Researcher: The target is the ferrous iron transporter FeoA-like domain-containing protein from Enterococcus.

Target sequence: MNILQANMHQTYEISKIKTDEKVTKRLQDLGIVPKSEVVLIQLSKESGVIVLKNSRLALATEILSQIEITEKKTRVQWIPLDEVKIGERVKVISIHGEGAVKRRLMDMGVTKNVEILVRKVAPLGDPIEVVLRGYNLSLRKAEATLILVERQVSEDE

Starting minibinder sequence: SNHMFRIPIKRGRYDIVFTAYGGVFTLVVTENEDVDDEDVPDVELTDEELIELYEEAKEIYERLQ

Modelled complex:
């Protein structure tokens, strides 16, 4: 299967590149090589956007159709929000802790089943900027640790 | 001669580079360090806008050929 046939926002592994030598060399310079992970995040009539090594790349659909991929096995994992990587979308499972901190997080919209995108993390891991419910929220690491989220984790293949 | 065509675009905290080389058109988005961005406008770059920028840059390149 090729990238145009991928499920949107699902992680795949590049298996083979069918482009001619000149195009293949350029793709390799961009990090498009066998065994690299790739995610299709937007598709238009003539172009699409992929994520590879935490960079967004736009490429022609003609080229994307020549990049073969295979599915990766994934498992659901529950982790604290401060362990989520930049660019991942996760779903809130529960909020740990008690009292005013928990209530404040819930009042800010951190509730069960809400989708969170980790947008950026300061160099020392604190603060963590997220997007939820259409707005930005900056969290201390100590607060993010209290938020249990669901992410998908690939198992080796 | 064998030239790489590059258009660098700075948009808020994003560094965007369009290239045309070896018959391949690419647009690569990287995000600047976020240590201090109070003076930088808080500008989002959606995936749809990225496609629009790619297609516009490609049109410009093709017009210049």
């Amino acid at each position: 299967m090729n990238i145009l046939q991928a499920n949107m926002h699902q992680t795949y592994e590049i298996s083979k590149i069918k482009t001619d030598e000149k195009v293949t060399k350029r793709l390799q310079d961009l990090g498009i090589v066998p065994k690299s992970e790739v995610v299709l995040i937007q598709l238009s009539k003539e172009s699409g956007v992929i994520v590879l090594k935490n960079s967004r790349l736009a490429l022609a659909t003609e080229i994307l159709s020549q990049i073969e991929i295979t599915e990766k096995k994934t498992r659901v994992q529950w982790i604290p929000l401060d362990e989520v990587k930049i660019g991942e979308r996760v779903k809130v499972i529960s909020i740990h802790g008690e009292g005013a901190v928990k209530r404040r997080l819930m009042d800010m919209g951190v509730t069960k089943n809400v989708e969170i995108l980790v947008r950026k993390v300061a160099p020392l891991g604190d603060p963590i900027e997220v997007v939820l419910r259409g707005y930005n929220l900056s969290l201390r690491k100590a607060e993010a640790t209290l938020i249990l989220v669901e992410r998908q984790v690939s198992e080796d293949e | 001669s064998n030239h790489m065509f590059r258009i660098p675009i700075k948009r808020g905290r994003y560094d965007i580079v369009f290239t045309a080389y070896g018959g391949v058109f690419t647009l690569v988005v990287t995000e600047n360090e976020d240590v201090d961005d109070e003076d930088v406008p808080d500008v989002e770059l959606t995936d749809e806008e990225l496609i629009e920028l790619y297609e516009e840059a490609k049109e410009i390149y093709e017009r210049l050929q």

Modeller: All structures and binding outcomes here are computed predictions, not measurements.

Researcher: What does G22Y, in a loop of the binder, do?

Modeller: It is predicted to be neutral. Gly22 only grazes the target's Lys22 and Val23, whereas the tyrosine rests against Lys22. A ring can cover the hydrocarbon part of a lysine, but that brings no evident gain here, so the starting design remains the parent sequence.

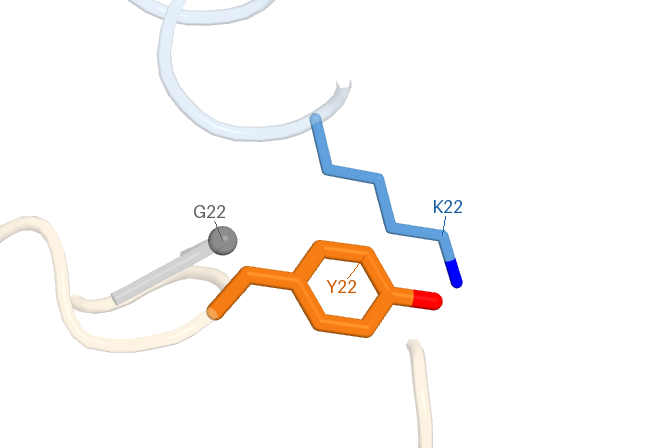
G22Y beside target Lys22, with the old binder laid onto the new pose, the old residue in gray, the new one in orange and target residues in blue. Here and below, any dashes link polar atoms that lie close in one sampled model; only those that persist from model to model count as bonds in the text.

Researcher: And V28I, in the binder's third strand?

Modeller: Predicted binding is about the same. Valine contacts the target's Leu57, and isoleucine, one carbon larger, also reaches Leu30. Either seems to suit this hydrophobic patch, and the parent sequence keeps valine.

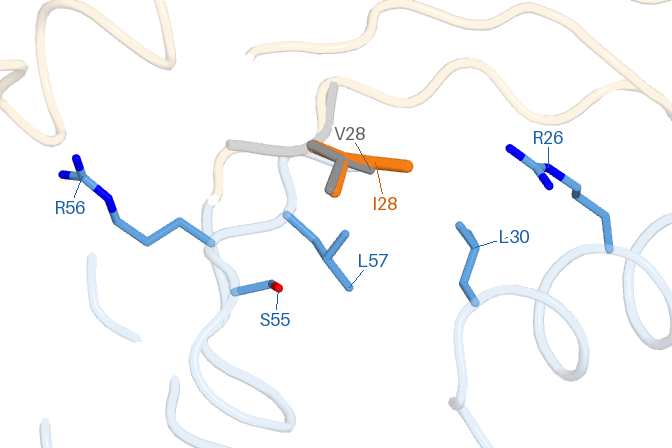
V28I among target Arg26, Leu30, Ser55, Arg56 and Leu57.

Researcher: How does F25E, in the same strand, fare?

Modeller: It outperforms the parent sequence in silico and is carried forward. Phenylalanine and glutamate both make only marginal contact with the target's Ala58 and Leu59. Nearby, binder Val24 gains a contact with target Leu27, while binder Thr19 loses its hydrogen bond to target Arg26. Glutamate adds no direct interaction, so any benefit is probably indirect, perhaps through how the strand sits.

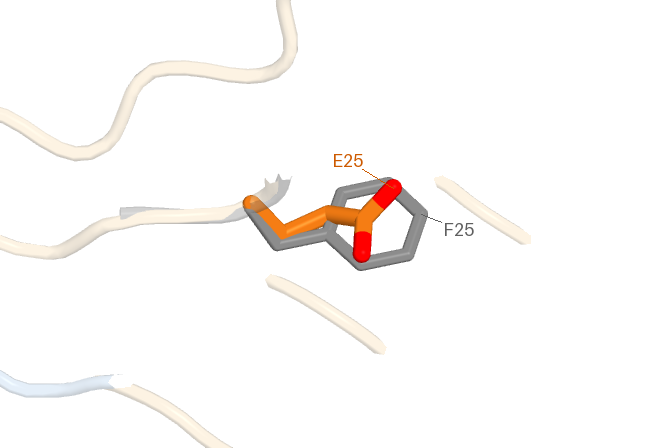
F25E, with no target residue near enough to be drawn.

Researcher: What about G23Y, in the loop just before that strand?

Modeller: Predicted affinity decreases sharply, so glycine stays. Gly23 skims the target's Lys22 and Val23. Tyrosine settles against Lys22, but binder Val24 loses its contact with target Leu27. The turn may need a backbone shape that glycine adopts more easily than other residues.

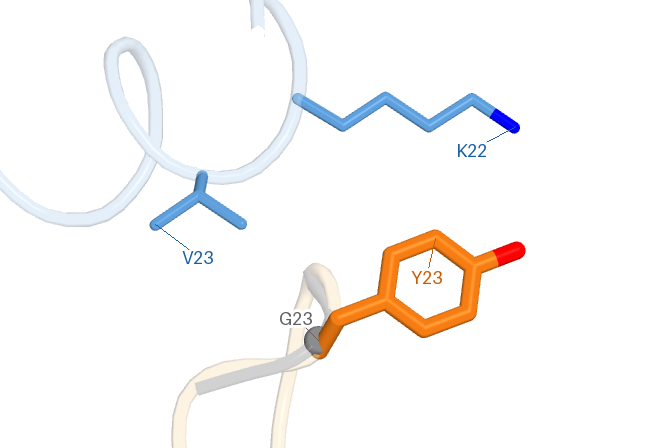
G23Y near target Lys22 and Val23, with the old binder laid onto the new pose.

Researcher: What happens with I51N, in the binder's helix?

Modeller: Predicted binding is much weaker, and the mutation is dropped. Ile51 lies across the target's Gln42, Ser47, Gly48 and Val49. Asparagine hydrogen-bonds to Ser47 but keeps only the packing against Val49. The new bond probably cannot repay the lost nonpolar coverage and the cost of taking an amide out of water.

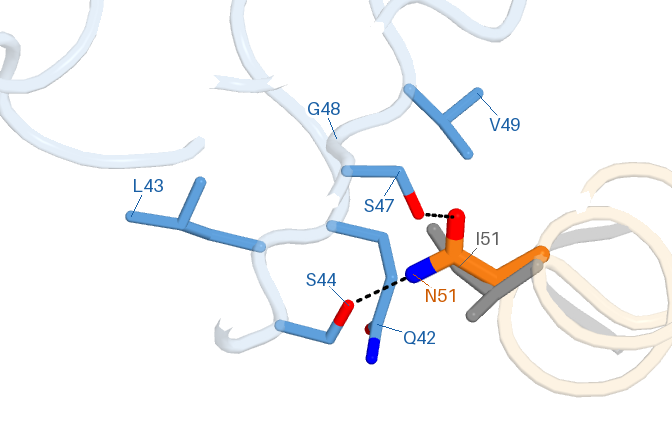
I51N with target Gln42, Leu43, Ser44, Ser47, Gly48 and Val49.

Researcher: Back in the loop, how does G23L do?

Modeller: This candidate underperforms by a wide margin in silico and is set aside. Glycine lightly touches the target's Lys22 and Val23, and leucine only brushes Val23. Binder Thr19 regains its bond to target Arg26, but binder Val24 again parts from target Leu27. As with tyrosine, a side chain here may distort the turn.

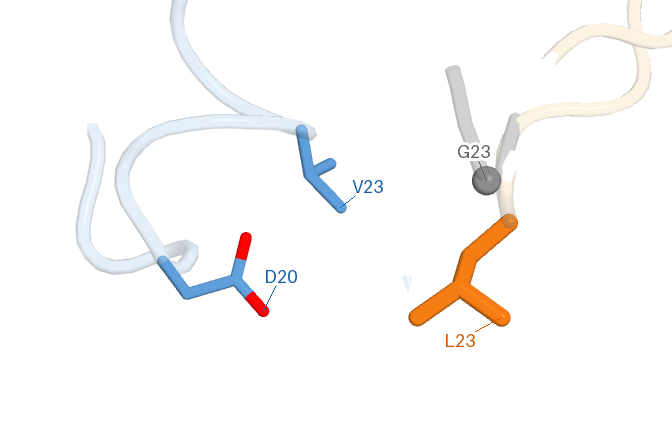
G23L near target Asp20 and Val23.

Researcher: And E25Y, in the third strand?

Modeller: It is predicted to be strongly deleterious, so Glu25 stays. Like glutamate, tyrosine hardly meets the target's Ala58 and Leu59. Elsewhere the Thr19 bond returns, but binder Val24 loses target Leu27, binder Ile51 loses target Gln42, and binder Glu55 comes close to the like-charged target Glu46. Both aromatic residues at position 25 trail glutamate, which suggests that a ring here unsettles the wider fit.

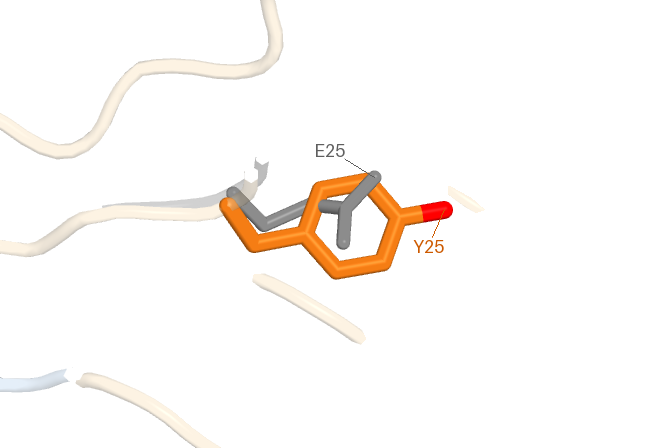
E25Y, with the old binder laid onto the new pose and no target residue close enough to show.

Researcher: What does D47H do at the start of the binder's helix?

Modeller: Predicted affinity is essentially unchanged, and aspartate is retained. Histidine keeps the packing against the target's Ile41 and Gln42 but gives up the salt bridge to Arg56. Meanwhile binder Thr19 bonds to target Arg26, and binder Val24 reaches target Ile63. Either the salt bridge contributes little or those gains offset its loss.

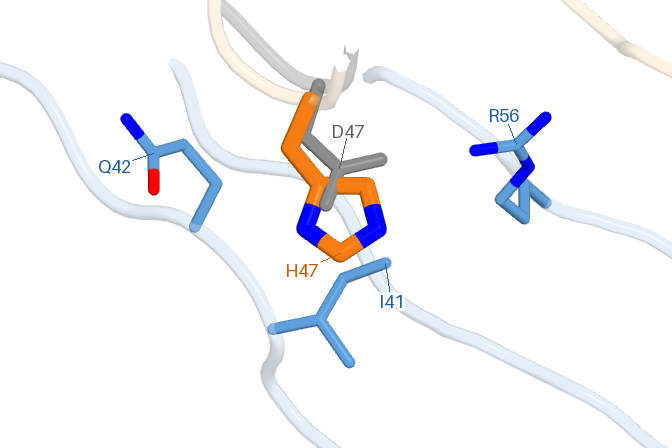
D47H with target Ile41, Gln42 and Arg56, the old binder overlaid on the new pose.

Researcher: How does the loop take G23K?

Modeller: Predicted binding is weaker, and glycine is kept. Lysine trades glycine's faint contacts with the target's Lys22 and Val23 for an equally faint one with Ile63. The candidate falls behind even though binder Thr19 bonds to target Arg26 and binder Val24 gains target Ile63. Aromatic, aliphatic and charged replacements all do worse, pointing to a backbone preference for glycine.

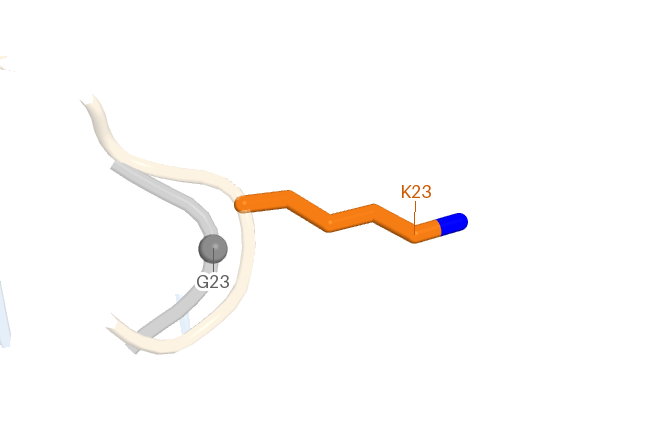
G23K, with no target residue within drawing range.

Researcher: What about G22Y again, now alongside Glu25?

Modeller: It performs on a par with the parent sequence in silico and is not adopted. Tyrosine leans on the target's Lys22, where glycine only skirts Lys22, Val23 and Arg26. Binder Thr19 and Thr30 gain hydrogen bonds to target Arg26 and Ser55, respectively, without a clear benefit. Position 22 thus tolerates a ring that its neighbour does not.

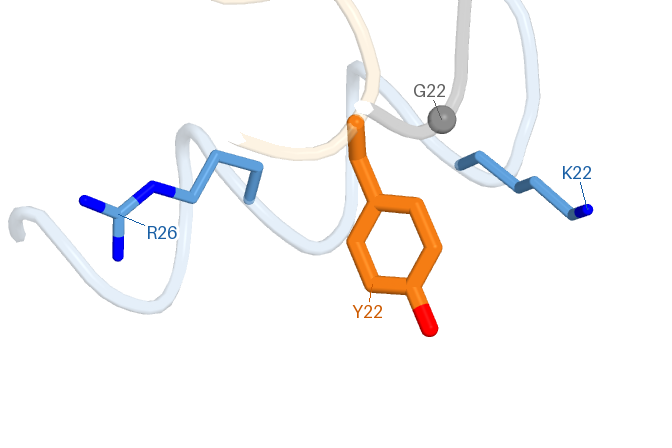
G22Y beside target Lys22 and Arg26.

Researcher: What comes of T26V, in the third strand?

Modeller: Predicted affinity increases, and this candidate becomes the parent sequence. Threonine contacts the target's Leu30 and Leu59; valine keeps both and adds Leu57. Swapping a hydroxyl for a methyl preserves the branched shape that strands favor and probably suits these leucines better. Binder Thr19 also recovers its bond to target Arg26, and binder Thr30 meets target Ser55.

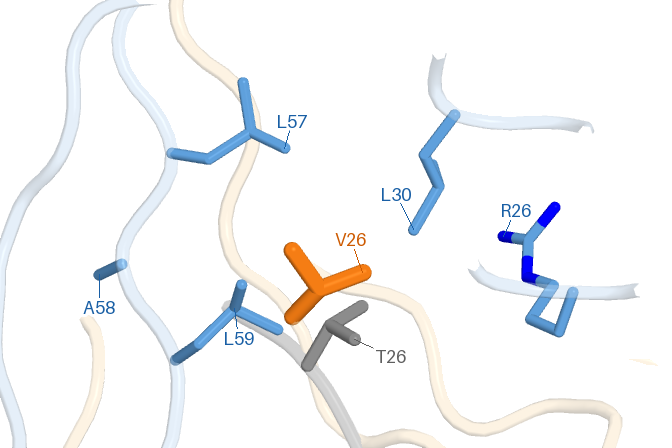
T26V among target Arg26, Leu30, Leu57, Ala58 and Leu59.

Researcher: And L45I, in the loop leading to the binder's helix?

Modeller: The mutation is predicted to be neutral, so leucine stays. Both residues hydrogen-bond to the target's Arg56 through their backbone, which may be why the side chain matters little. Binder Thr30 loses its contact with target Ser55 at no apparent cost.

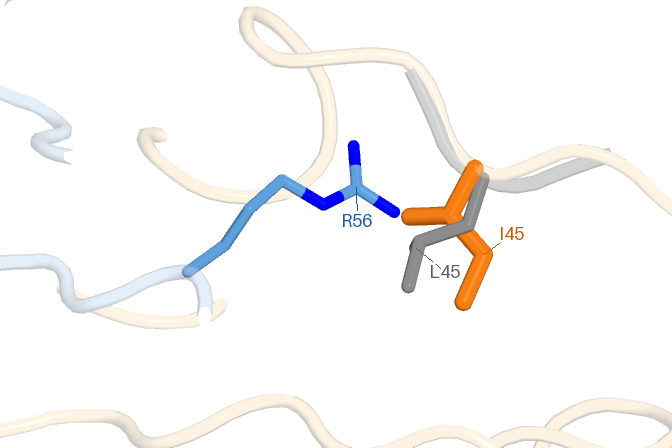
L45I next to target Arg56.

Researcher: How does the same swap fare in the helix, as L50I?

Modeller: It is predicted to be beneficial and joins the parent sequence. Leucine and isoleucine both sit against the target's Val49 and Arg56, so the contacts do not explain the gain. The different branching may fill the space better, but that is conjecture.

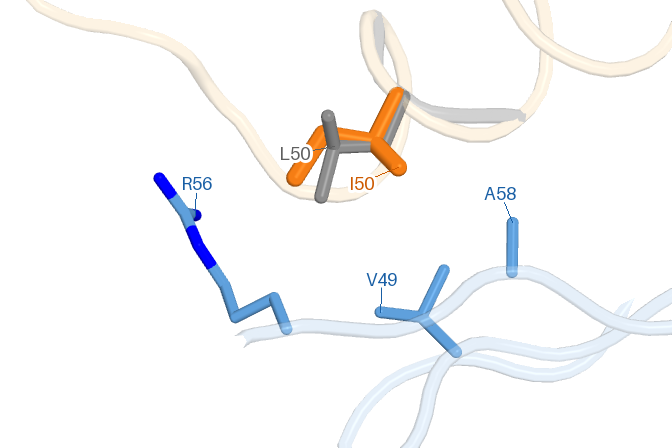
L50I with target Val49, Arg56 and Ala58.

Researcher: With Ile50 in place, what does L45I do?

Modeller: Once more, predicted binding hardly moves. The backbone hydrogen bond to the target's Arg56 persists with either side chain, and the parent sequence keeps Leu45.

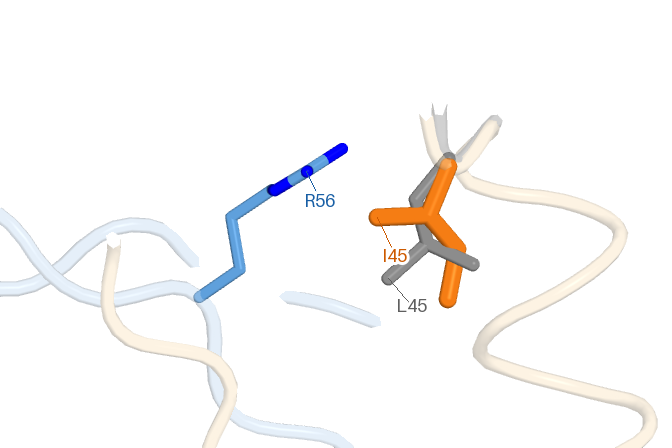
L45I and the neighbouring target Arg56.

Researcher: What about L27F, in the binder's third strand?

Modeller: It underperforms in silico and is not kept. The backbone hydrogen bond to the target's Ala58 survives, and the ring adds packing against that residue. Binder Glu55 also gains a bond to target Ser44, but binder Val28 loses target Leu57. Accommodating the ring may pull the adjacent part of the strand off the leucine patch.

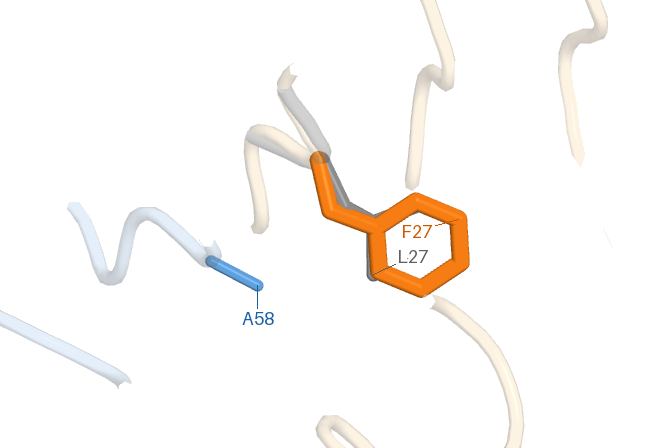
L27F beside target Ala58.

Researcher: And T46Q, just before the binder's helix?

Modeller: Predicted affinity holds steady, and threonine remains. Both residues have only glancing contact with the target's Arg56, so exchanging one polar side chain for another seems to matter little here.

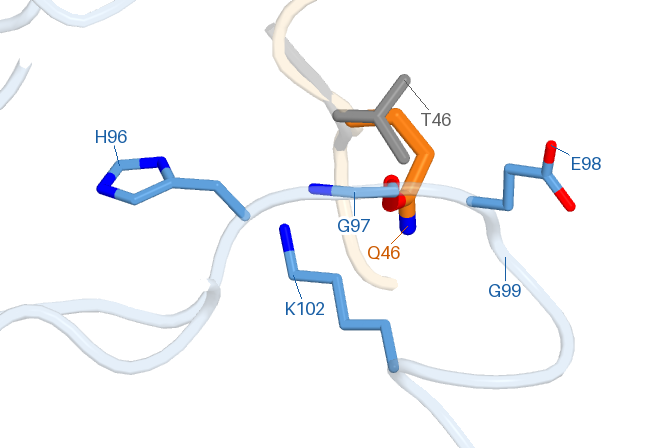
T46Q with target His96, Gly97, Glu98, Gly99 and Lys102, the old binder laid onto the new pose.

Researcher: What is the effect of A57L, further along the binder's helix?

Modeller: Predicted binding is far weaker, so alanine stays. Ala57 has no consistent contact with the target, and the leucine candidate cannot be placed on it with confidence, leaving no reliable contacts to compare. One possibility is that the larger side chain disrupts the binder's own packing.

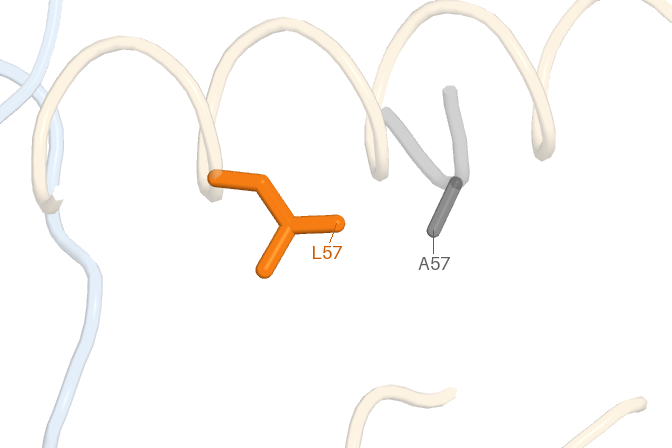
A57L laid onto the earlier design's pose, with no target residue near enough to be drawn.

Researcher: How about Y14F, in the binder's second strand?

Modeller: It roughly matches the parent sequence in silico and is not carried forward. With or without its hydroxyl, the ring scarcely reaches the target's Arg56, so that group appears to add little.

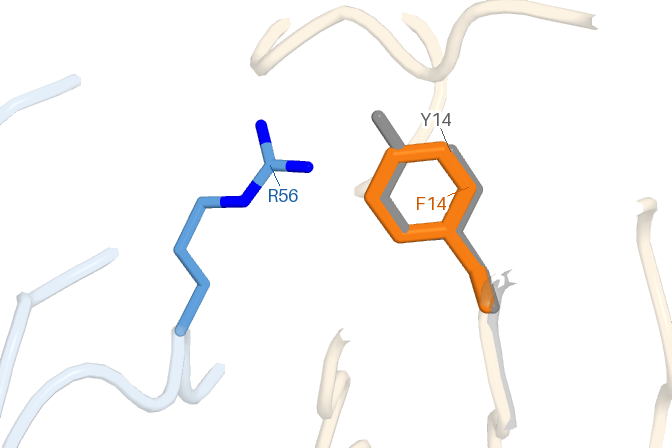
Y14F near target Arg56, with the old binder overlaid on the new pose.

Researcher: And E48L, early in the binder's helix?

Modeller: This mutation is predicted to be neutral, and glutamate is retained. Neither side chain does more than brush the target's Gln42. A hydrophobic residue presumably gains little where it has so little surface to cover.

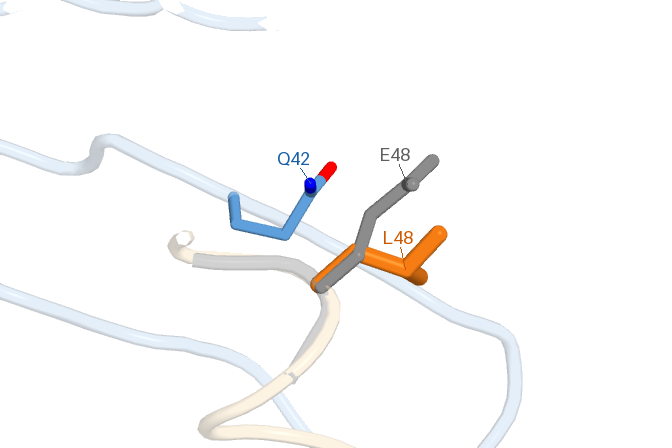
E48L near target Gln42, with the old binder laid onto the new pose.

Researcher: Which design is best overall?

Modeller: The one carrying F25E, T26V and L50I. It far outperforms the starting design in silico, and its interface is predicted with confidence.

Final sequence: SNHMFRIPIKRGRYDIVFTAYGGVEVLVVTENEDVDDEDVPDVELTDEEIIELYEEAKEIYERLQ

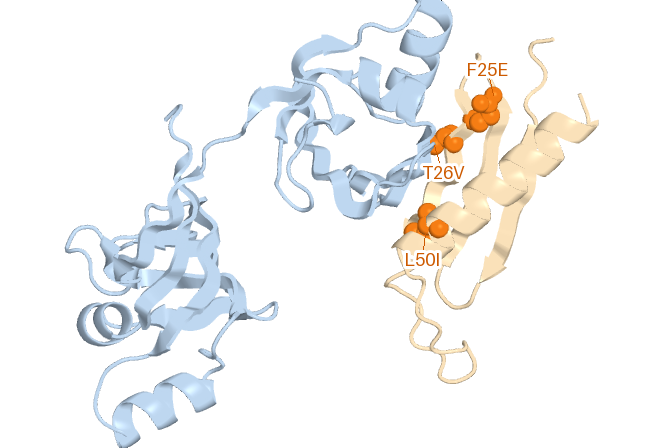
The whole final complex, with the target in pale blue, the binder in pale orange and the side chains changed by F25E, T26V and L50I as orange spheres.

Researcher: What does this target want from a binder?

Modeller: The predictions favor a binder strand that pairs with the target's own, through backbone hydrogen bonds from binder Leu27 and Val29 to target Ala58 and Arg56. Compact nonpolar side chains at binder positions 24, 26 and 28 cover the target's Val23, Leu27, Leu30, Leu57 and Leu59. Valine is preferred to threonine at 26, and either valine or isoleucine serves at 28. Around them, binder Thr19 bonds to target Arg26, binder Tyr21 rests against that arginine, and binder Thr30 bonds to target Ser55, although the Thr19 bond comes and goes without tracking the outcome.

On the binder's helix, they favor isoleucine at 50 and 51, both against the target's Val49. Binder Tyr54 covers target Ser47, Ala58 and Leu59 and bonds to the Ala60 backbone, while binder Glu55 bonds to target Ser47; no candidate tests either position. The target's Arg56 is also held by the backbone of binder Leu45 and by a salt bridge from binder Asp47, which appears replaceable.

Away from the main contacts, the predictions favor binder Gly23, Ala57 over leucine, and Glu25 over an aromatic residue. They argue against asparagine at 51 and phenylalanine at 27, even though each makes a new contact, and are indifferent to the mutations at 14, 22, 45, 46 and 48.